# Nanobody substitutions against a DUF7793 domain

The site on this DUF7793 domain-containing protein from Saprospira grandis poses a mixed chemical problem. Hydrophobic helical side chains lie among acidic and amide groups, beside a strand and a short loop. A binder has to cover the nonpolar surface without stranding the polar groups around it.

Target sequence: MNLKELGQVGPTIYYLRKDGVIHTVTTDPQAIQLDLMIANFEFIKQLAIERKQALRMLTDFSGSQKMGKAERDFLKSEQMKTYAPYILGTALVTPNFLSRMIGNFVMSVSTNNHNVKLFGQEEQAVHWLLQLPSRIV

Starting nanobody (VHH): QVQLVESGGGLVQAGGSLRLSCAASRSNFILKRMGWYRQAPGKQRELVADITISGRTNYADSVKGRFTIARDNAKNTAYLQMNSLKPEDTAVYYCNAVEWSRDDKELWGQGTQVTVSS

The two are predicted to dock like this:
Amino acid sequence: MNLKELGQVGPTIYYLRKDGVIHTVTTDPQAIQLDLMIANFEFIKQLAIERKQALRMLTDFSGSQKMGKAERDFLKSEQMKTYAPYILGTALVTPNFLSRMIGNFVMSVSTNNHNVKLFGQEEQAVHWLLQLPSRIV
Amino acid sequence: QVQLVESGGGLVQAGGSLRLSCAASRSNFILKRMGWYRQAPGKQRELVADITISGRTNYADSVKGRFTIARDNAKNTAYLQMNSLKPEDTAVYYCNAVEWSRDDKELWGQGTQVTVSS
Repeated sequence: MNLKELGQVGPTIYYLRKDGVIHTVTTDPQAIQLDLMIANFEFIKQLAIERKQALRMLTDFSGSQKMGKAERDFLKSEQMKTYAPYILGTALVTPNFLSRMIGNFVMSVSTNNHNVKLFGQEEQAVHWLLQLPSRIV
Repeated sequence: QVQLVESGGGLVQAGGSLRLSCAASRSNFILKRMGWYRQAPGKQRELVADITISGRTNYADSVKGRFTIARDNAKNTAYLQMNSLKPEDTAVYYCNAVEWSRDDKELWGQGTQVTVSS
């Protein structure tokens, strides 16, 4: 891979692609815990500030990443809104993108003005991310 | 390497208050948990309070209601507000943190003396 590793938060490794998209890879996809979710958003904020630009996020989504009520509540919270300025958009890539369960997940995470879209193929996800206007942070 | 920088200890009269601070030296590092332990002469080191990145707190029974822990995730800094201090609170207070890593490595400060006089 022609990717530069930017850091790691628990099982999640952050890579910088040549096109400027941030690609996350999770080495141990388990149920999403609230502390880990917040840690990832804090890292994303730190990374965006360091790079002086809101991030284009590309995330593999296998469907094994389940959320409990606390995690879903956080995504709707005022605290989540404080991270939104640092993210231009998040593309979730999954081979199961037509499933009702996956669609319901996307609807739950996009309710806080976070620009999230689901894709079946990485190429289409990257194309969408690159069309988003840049935002200085 | 991450270092924990402690401040806020000292001498205080019984019934008084002190505020301890603990800051991690690096901003691009995520701490899973931060808190304080204390050790009085002749006693074992005991947990006083800790707090997770989501804000969930844990307190020793002996300080519950009198001490309050908080953290600022952006600054990797934790604060311990100690109110209604008693002579039995006299101890060396050690900042403790757990880095979010595969090993969950513990970090310790050098300790700050808190002395409560009658």

Residues are numbered sequentially along each chain, not by an antibody scheme. All structures and binding changes here are computational predictions, with nothing measured in the lab. Each mutant is built on, and compared with, the parent sequence, meaning the best design up to that point.

## N28G + I53L + W100Y

In CDR1, N28 grazes target Q46. I53 in CDR2 rests on target D35, I38 and A39, and W100 in CDR3 covers target V9, G10, D35 and L36. If these substitutions are applied, predicted binding goes up, and the mutant becomes the parent sequence.

G28 makes backbone hydrogen bonds with target Q8 and Q46, while L53 retains only A39. Y100 pairs its backbone with target G10 and hydrogen-bonds to the backbone of L36. Elsewhere, binder S27 and N73 gain hydrogen bonds to target E50 and E42, respectively, although S54 loosens. The new polar pairings may outweigh the lost packing.

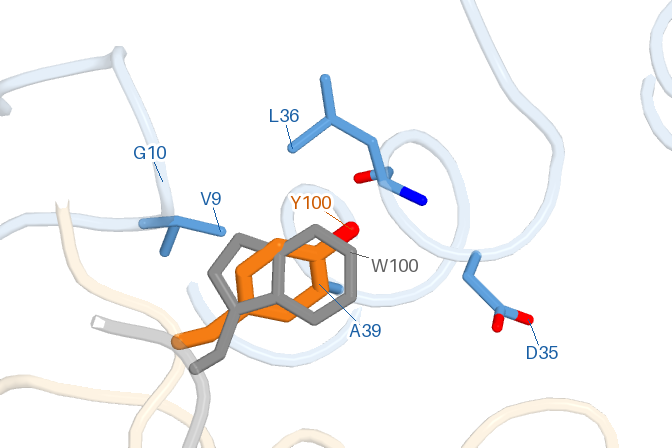
W100Y beside target V9, G10, D35, L36 and A39, with the old side chain gray, the new one orange and target residues blue. Throughout, dashed lines are the polar contacts of just the one model drawn; the description keeps to bonds found in a majority of the models.

## S27T + F29R + I30T + Y100T

S27 hydrogen-bonds to target E50, and the F29 backbone to target Q46. I30 sits against target A39, E42 and F43, and Y100 against the G10 loop and neighboring helix. Following these substitutions, the target is predicted to be bound far worse than by the parent sequence.

No reliable binding mode emerges. Threonine at both 30 and 100 probably removes too much nonpolar surface.

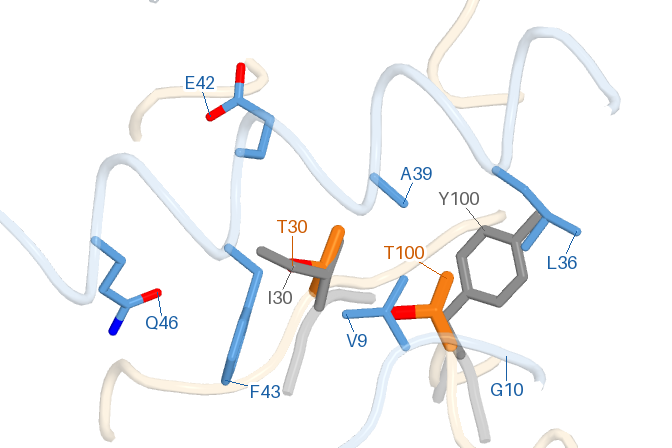
Y100T and I30T near target V9, G10, L36, A39, E42 and F43.

## G28N + F29Y + I30Y + L53S

The backbones of G28 and F29 engage target Q46, G28 also binds target Q8, and I30 and L53 share target A39. This combination in the binding loops strongly disfavors predicted binding.

The complex is too uncertain to assign contacts. Tyrosine may fit poorly in the space I30 fills, while serine at 53 offers little packing.

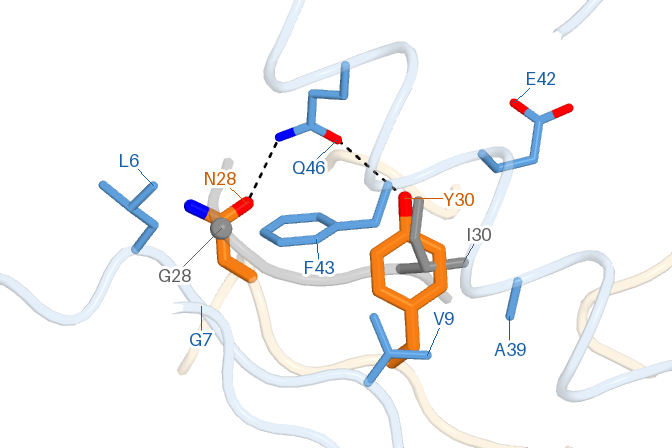
I30Y and G28N near target L6, V9, A39, E42, F43 and Q46.

## I30V + S54L + Y100L + R102Q

I30 and Y100 flank target A39. S54 only brushes target D35 and I38, as R102 does target Q8, G10 and T27. With these substitutions, computed binding drops sharply.

The nanobody has no dependable placement. Positions 30 and 100 remain hydrophobic, so shape or the tyrosine hydroxyl may matter, though the other substitutions could contribute.

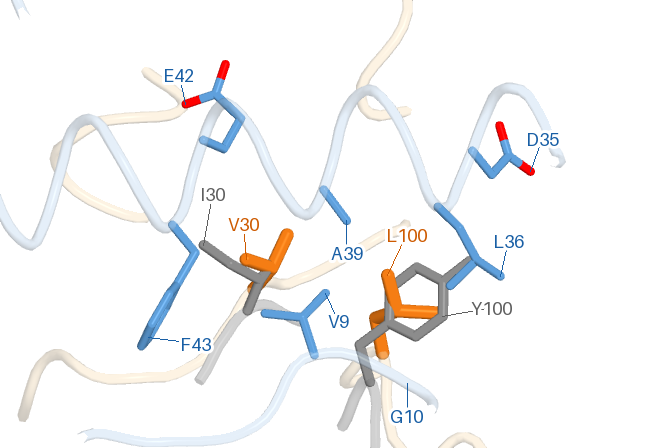
Y100L and I30V near target V9, G10, L36, A39 and F43.

## G28L + T52S + L53I + S101T

G28 binds the target through backbone alone, and T52 has no persistent contact. L53 touches target A39, while S101 skims target G10. After these substitutions, the target is predicted to be bound better, making this mutant the parent sequence.

L28 lies against target F43, Q46, L47 and E50, keeping the backbone bond to Q46 but not Q8. I53 recovers target D35 and I38, and S54 again hydrogen-bonds to D35. S52 and T101 stay peripheral, while binder S27 and N73 lose their hydrogen bonds to the glutamates. Fuller hydrophobic coverage of the helix is the likely benefit.

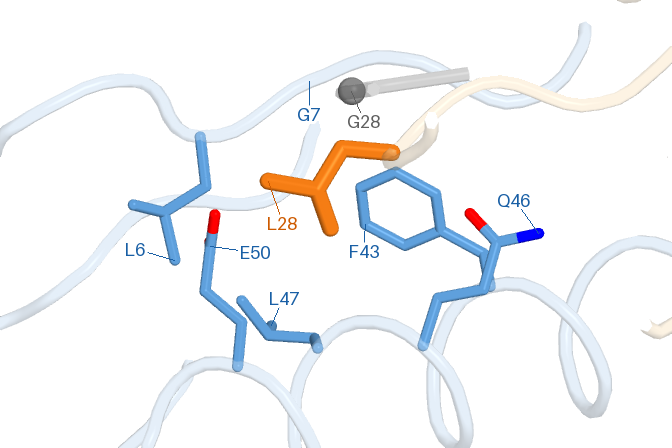
G28L beside target L6, F43, Q46, L47 and E50.

## I30L + R56Y + T101S

I30 contacts target A39, E42 and F43, R56 forms a salt bridge with target D35, and T101 grazes target G10. Making these substitutions strongly disfavors binding in the prediction.

No trustworthy complex forms. Tyrosine cannot supply the positive charge, and leucine branches differently from isoleucine, so either could be responsible.

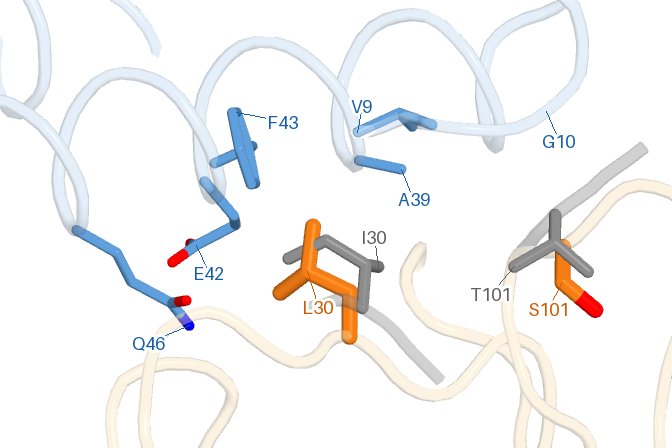
I30L and T101S near target V9, G10, A39, E42 and F43.

## S27T + L28P + I30K + S52I

L28 and I30 both lean on target F43, whereas S27 and S52 lightly touch target Q46 and D35, respectively. If this set is applied, modelled binding falls steeply.

The binding geometry is unresolved. Lysine might be expected to suit target E42, but it would also bring charge against A39 and F43, while proline constrains CDR1.

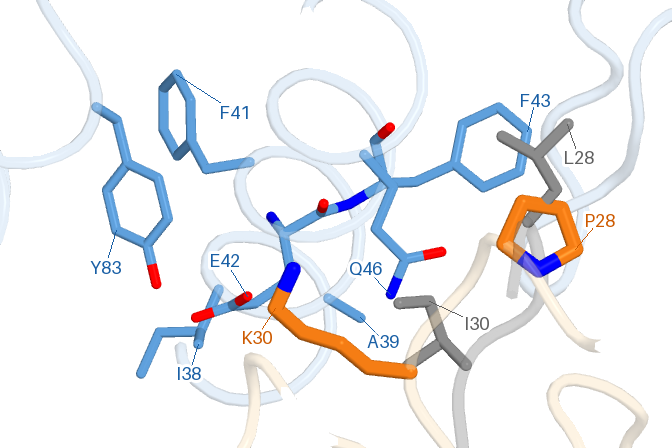
L28P and I30K, overlaid on the parent's pose, near target I38, A39, E42, F43 and Q46.

## F29K + I30T + I53S + S54G

The F29 backbone binds target Q46. I30 and I53 cover the helix around target A39, and S54 meets target L34 and D35. Following these substitutions, predicted binding is much weaker than the parent's.

No convincing arrangement is found. Replacing both isoleucines with smaller polar residues probably uncovers the helix, and glycine removes a hydroxyl partner for target D35.

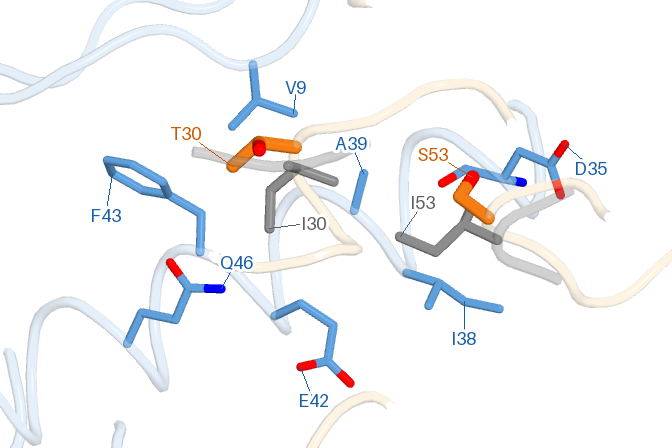
I30T and I53S, overlaid on the parent's pose, near target D35, I38, A39, E42 and F43.

## L28M + I30R + Y100S + R102G

L28 and I30 cover the target's F43 region, Y100 spans target G10 and L36, and R102 rests on target Q8. These substitutions in CDR1 and CDR3 heavily disfavor computed binding.

The nanobody cannot be placed with confidence. Charge at 30 and loss of the ring at 100 plausibly disrupt both loops' contacts together.

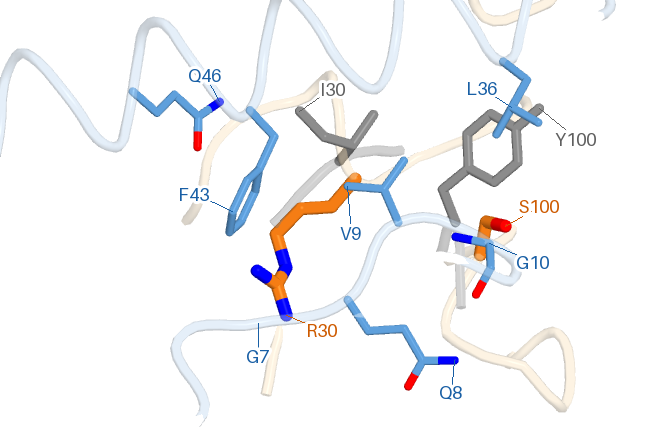
Y100S and I30R, overlaid on the parent's pose, near target Q8, V9, G10, L36 and F43.

## S52Y + Y100W + R102Q

S52 skims target D35, Y100 hydrogen-bonds to the target backbone at G10 and L36, and R102 touches target Q8. With this set, predicted binding goes down.

Y52 remains marginal, and Q102 loses steady contact. W100 preserves the packing and the G10 pairing but lacks the bond to target L36. The lost contacts may explain the decline, despite I53 now reaching target E42.

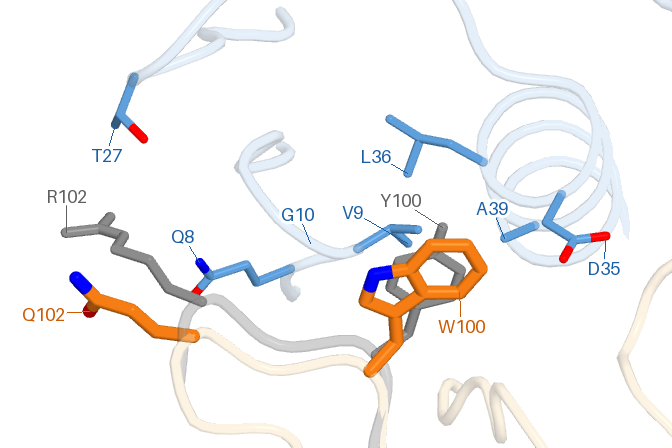
Y100W and R102Q near target Q8, G10, T27, D35, L36 and A39.

## F29V + L31F + V98I + D103N

The F29 backbone binds target Q46, while L31, V98 and D103 have no lasting target contact. Following these substitutions, the target is predicted to be bound better, and this mutant becomes the parent sequence.

V29 keeps the backbone bond, and the other new residues stay off the target. Binder S27 regains its hydrogen bond to target E50, the R102 backbone gains one to target Q8, and S54 loses its backbone bond to target D35. Direct contacts of the substituted residues do not explain the gain, which may reflect adjusted loop shapes.

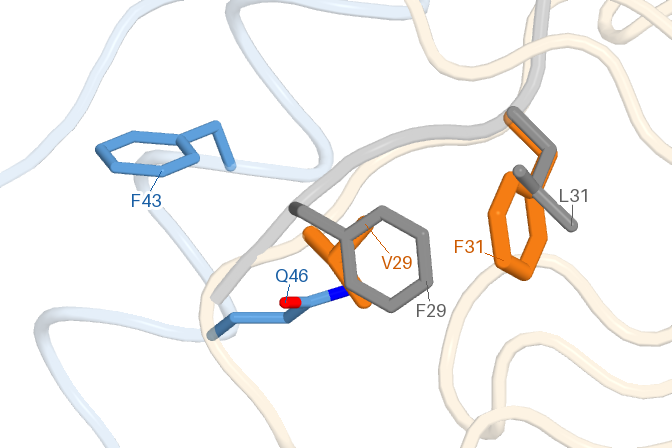
F29V and L31F shown with target F43 and Q46.

## L28P + I53A + S54R + R56S

L28 covers target F43, Q46, L47 and E50. I53 lies on target D35, I38 and A39, while S54 and R56 both bind D35. This group of substitutions strongly disfavors predicted binding.

P28 keeps some packing but loses target E50 and the backbone bond to Q46. A53 and S56 disengage. R54 takes over the D35 salt bridge, and framework N73 and N76 hydrogen-bond to target Q46, but these apparently cannot replace what is lost.

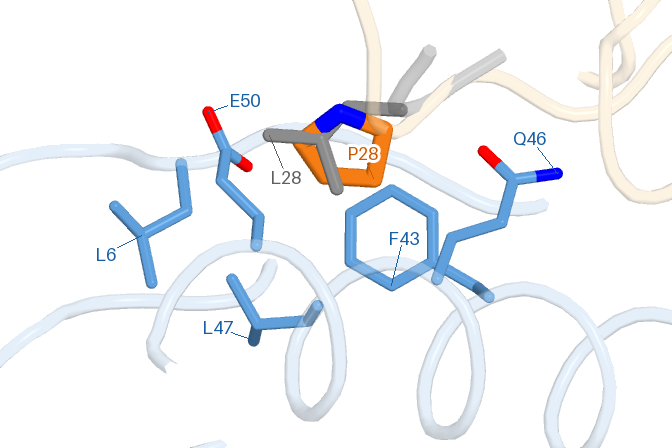
L28P beside target L6, F43, Q46, L47 and E50.

## S27T + S52H + S54F + Y100T

S27 hydrogen-bonds to target E50 and S54 to target D35, which S52 brushes. Y100 now covers target V9, G10, L36 and A39. If these substitutions are made, modelled binding goes down markedly.

T27 and F54 lose those hydrogen bonds, although F54 lies against target D35 and I38, and H52 makes no stable contact. T100 keeps target V9 and the G10 pairing but no longer reaches L36 or A39. Binder R102 also releases target Q8. Lost polar bonds and reduced packing probably both contribute.

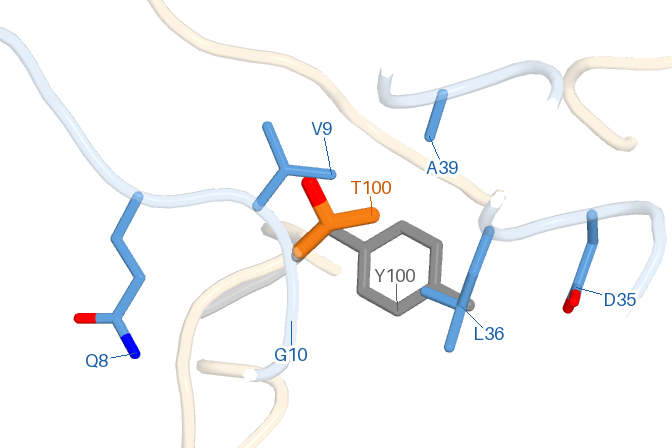
Y100T near target Q8, V9, G10, D35, L36 and A39.

## I98V + Y100W + T101S

I98 has no regular target contact, Y100 bridges the target's loop and helix, and T101 rests on target Q8. After these substitutions, the target is predicted to be bound far worse than by the parent.

No credible pose results, and the contacts do not explain why. All three residues occur in the starting nanobody, so their effect appears to depend on the surrounding sequence.

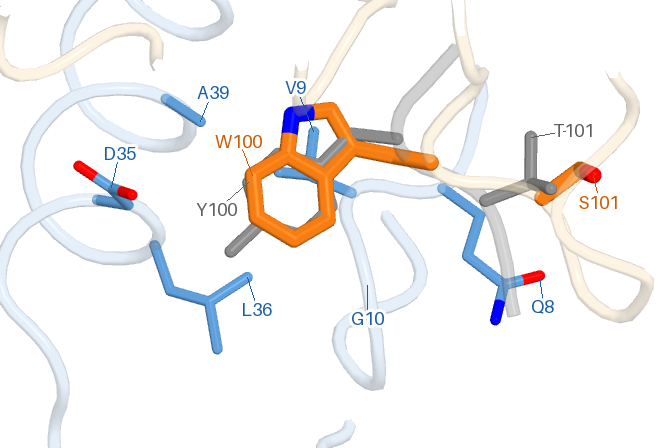
Y100W and T101S near target Q8, V9, G10, L36 and A39.

## L28N + V29F + S52T + Y100W

L28 covers target F43 and L47 and, like V29, binds target Q46 through its backbone. S52 grazes target D35, and Y100 pairs with target G10. Together, these substitutions strongly disfavor computed binding.

N28 and F29 merely brush target Q46. W100 still packs but loses the G10 pairing, and binder S27 and R102 lose their bonds to target E50 and Q8. New hydrogen bonds from T52 and S54 to target D35, and from S27 to Q46, seem insufficient to compensate.

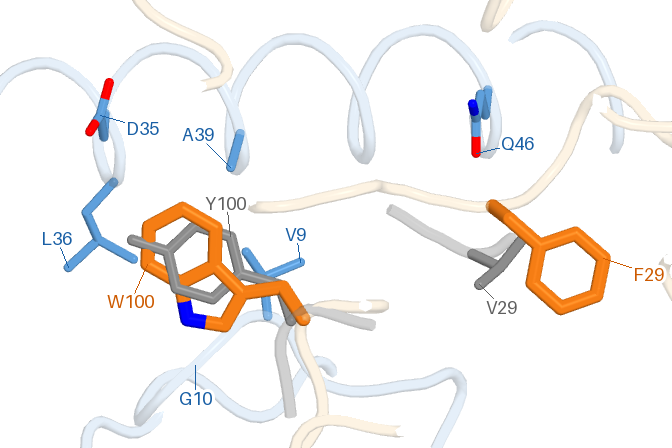
Y100W and V29F near target V9, G10, D35, L36, A39 and Q46.

## L28I + I53L + R56N

L28 sits against target F43, Q46, L47 and E50, I53 against target D35, I38 and A39, and R56 pairs with D35. With these substitutions, predicted binding drops substantially.

I28 loses target L47 and the backbone bond to Q46. Neither L53 nor N56 holds target D35, and R102 loses its bond to target Q8. The missing salt bridge and altered side-chain branching are both plausible causes.

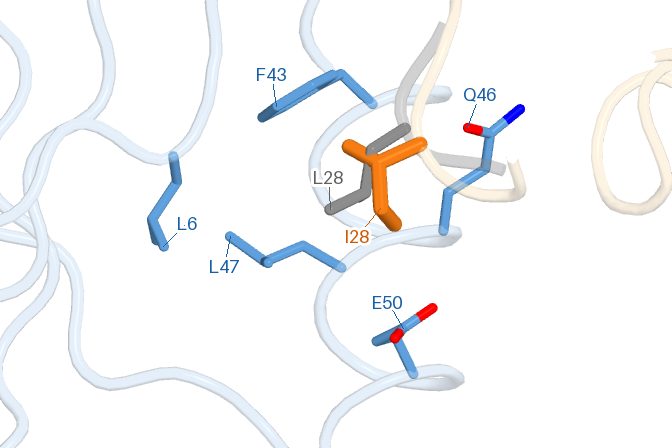
L28I beside target L6, F43, Q46, L47 and E50.

## The resulting design

The best design is the F29V + L31F + V98I + D103N mutant, which differs from the start by N28L + F29V + L31F + T52S + V98I + W100Y + S101T + D103N. Its interface is modelled with confidence, and its predicted binding is far better than the starting nanobody's.

Final sequence: QVQLVESGGGLVQAGGSLRLSCAASRSLVIFKRMGWYRQAPGKQRELVADISISGRTNYADSVKGRFTIARDNAKNTAYLQMNSLKPEDTAVYYCNAIEYTRNDKELWGQGTQVTVSS

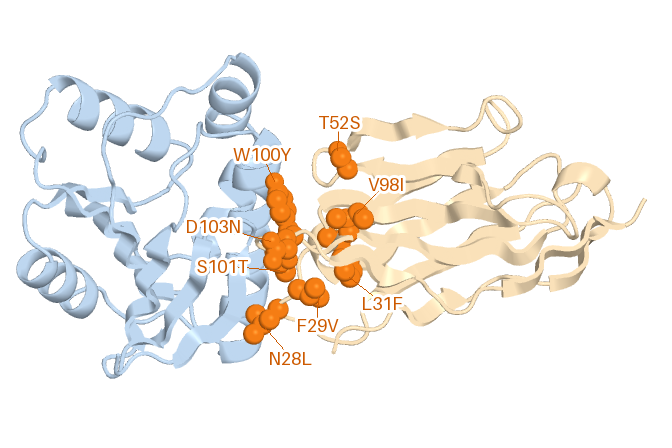
The whole final complex, with the target pale blue, the binder pale orange and side chains that differ from the start as orange spheres.

## What this target wants from a binder

The predictions favor aliphatic side chains along the target helix: binder L28 over F43 and L47, I30 over A39 and F43, and I53 over I38 and A39. Every mutant that replaces I30, even with valine or leucine, loses a reliable pose. At binder position 100 they favor tyrosine, whose ring spans target V9, L36 and A39 while its backbone pairs with G10.

Around this core, the favored designs give polar groups partners. Binder S54 and R56 engage target D35, S27 reaches E50, the backbones at 28 and 29 bind Q46, and the R102 backbone binds Q8.

The predictions argue against replacing I30, putting proline or asparagine at 28, shrinking 53 or 100, restoring W100, or removing the charge at 56. No substitution is tested alone, so these preferences remain inferences from combinations.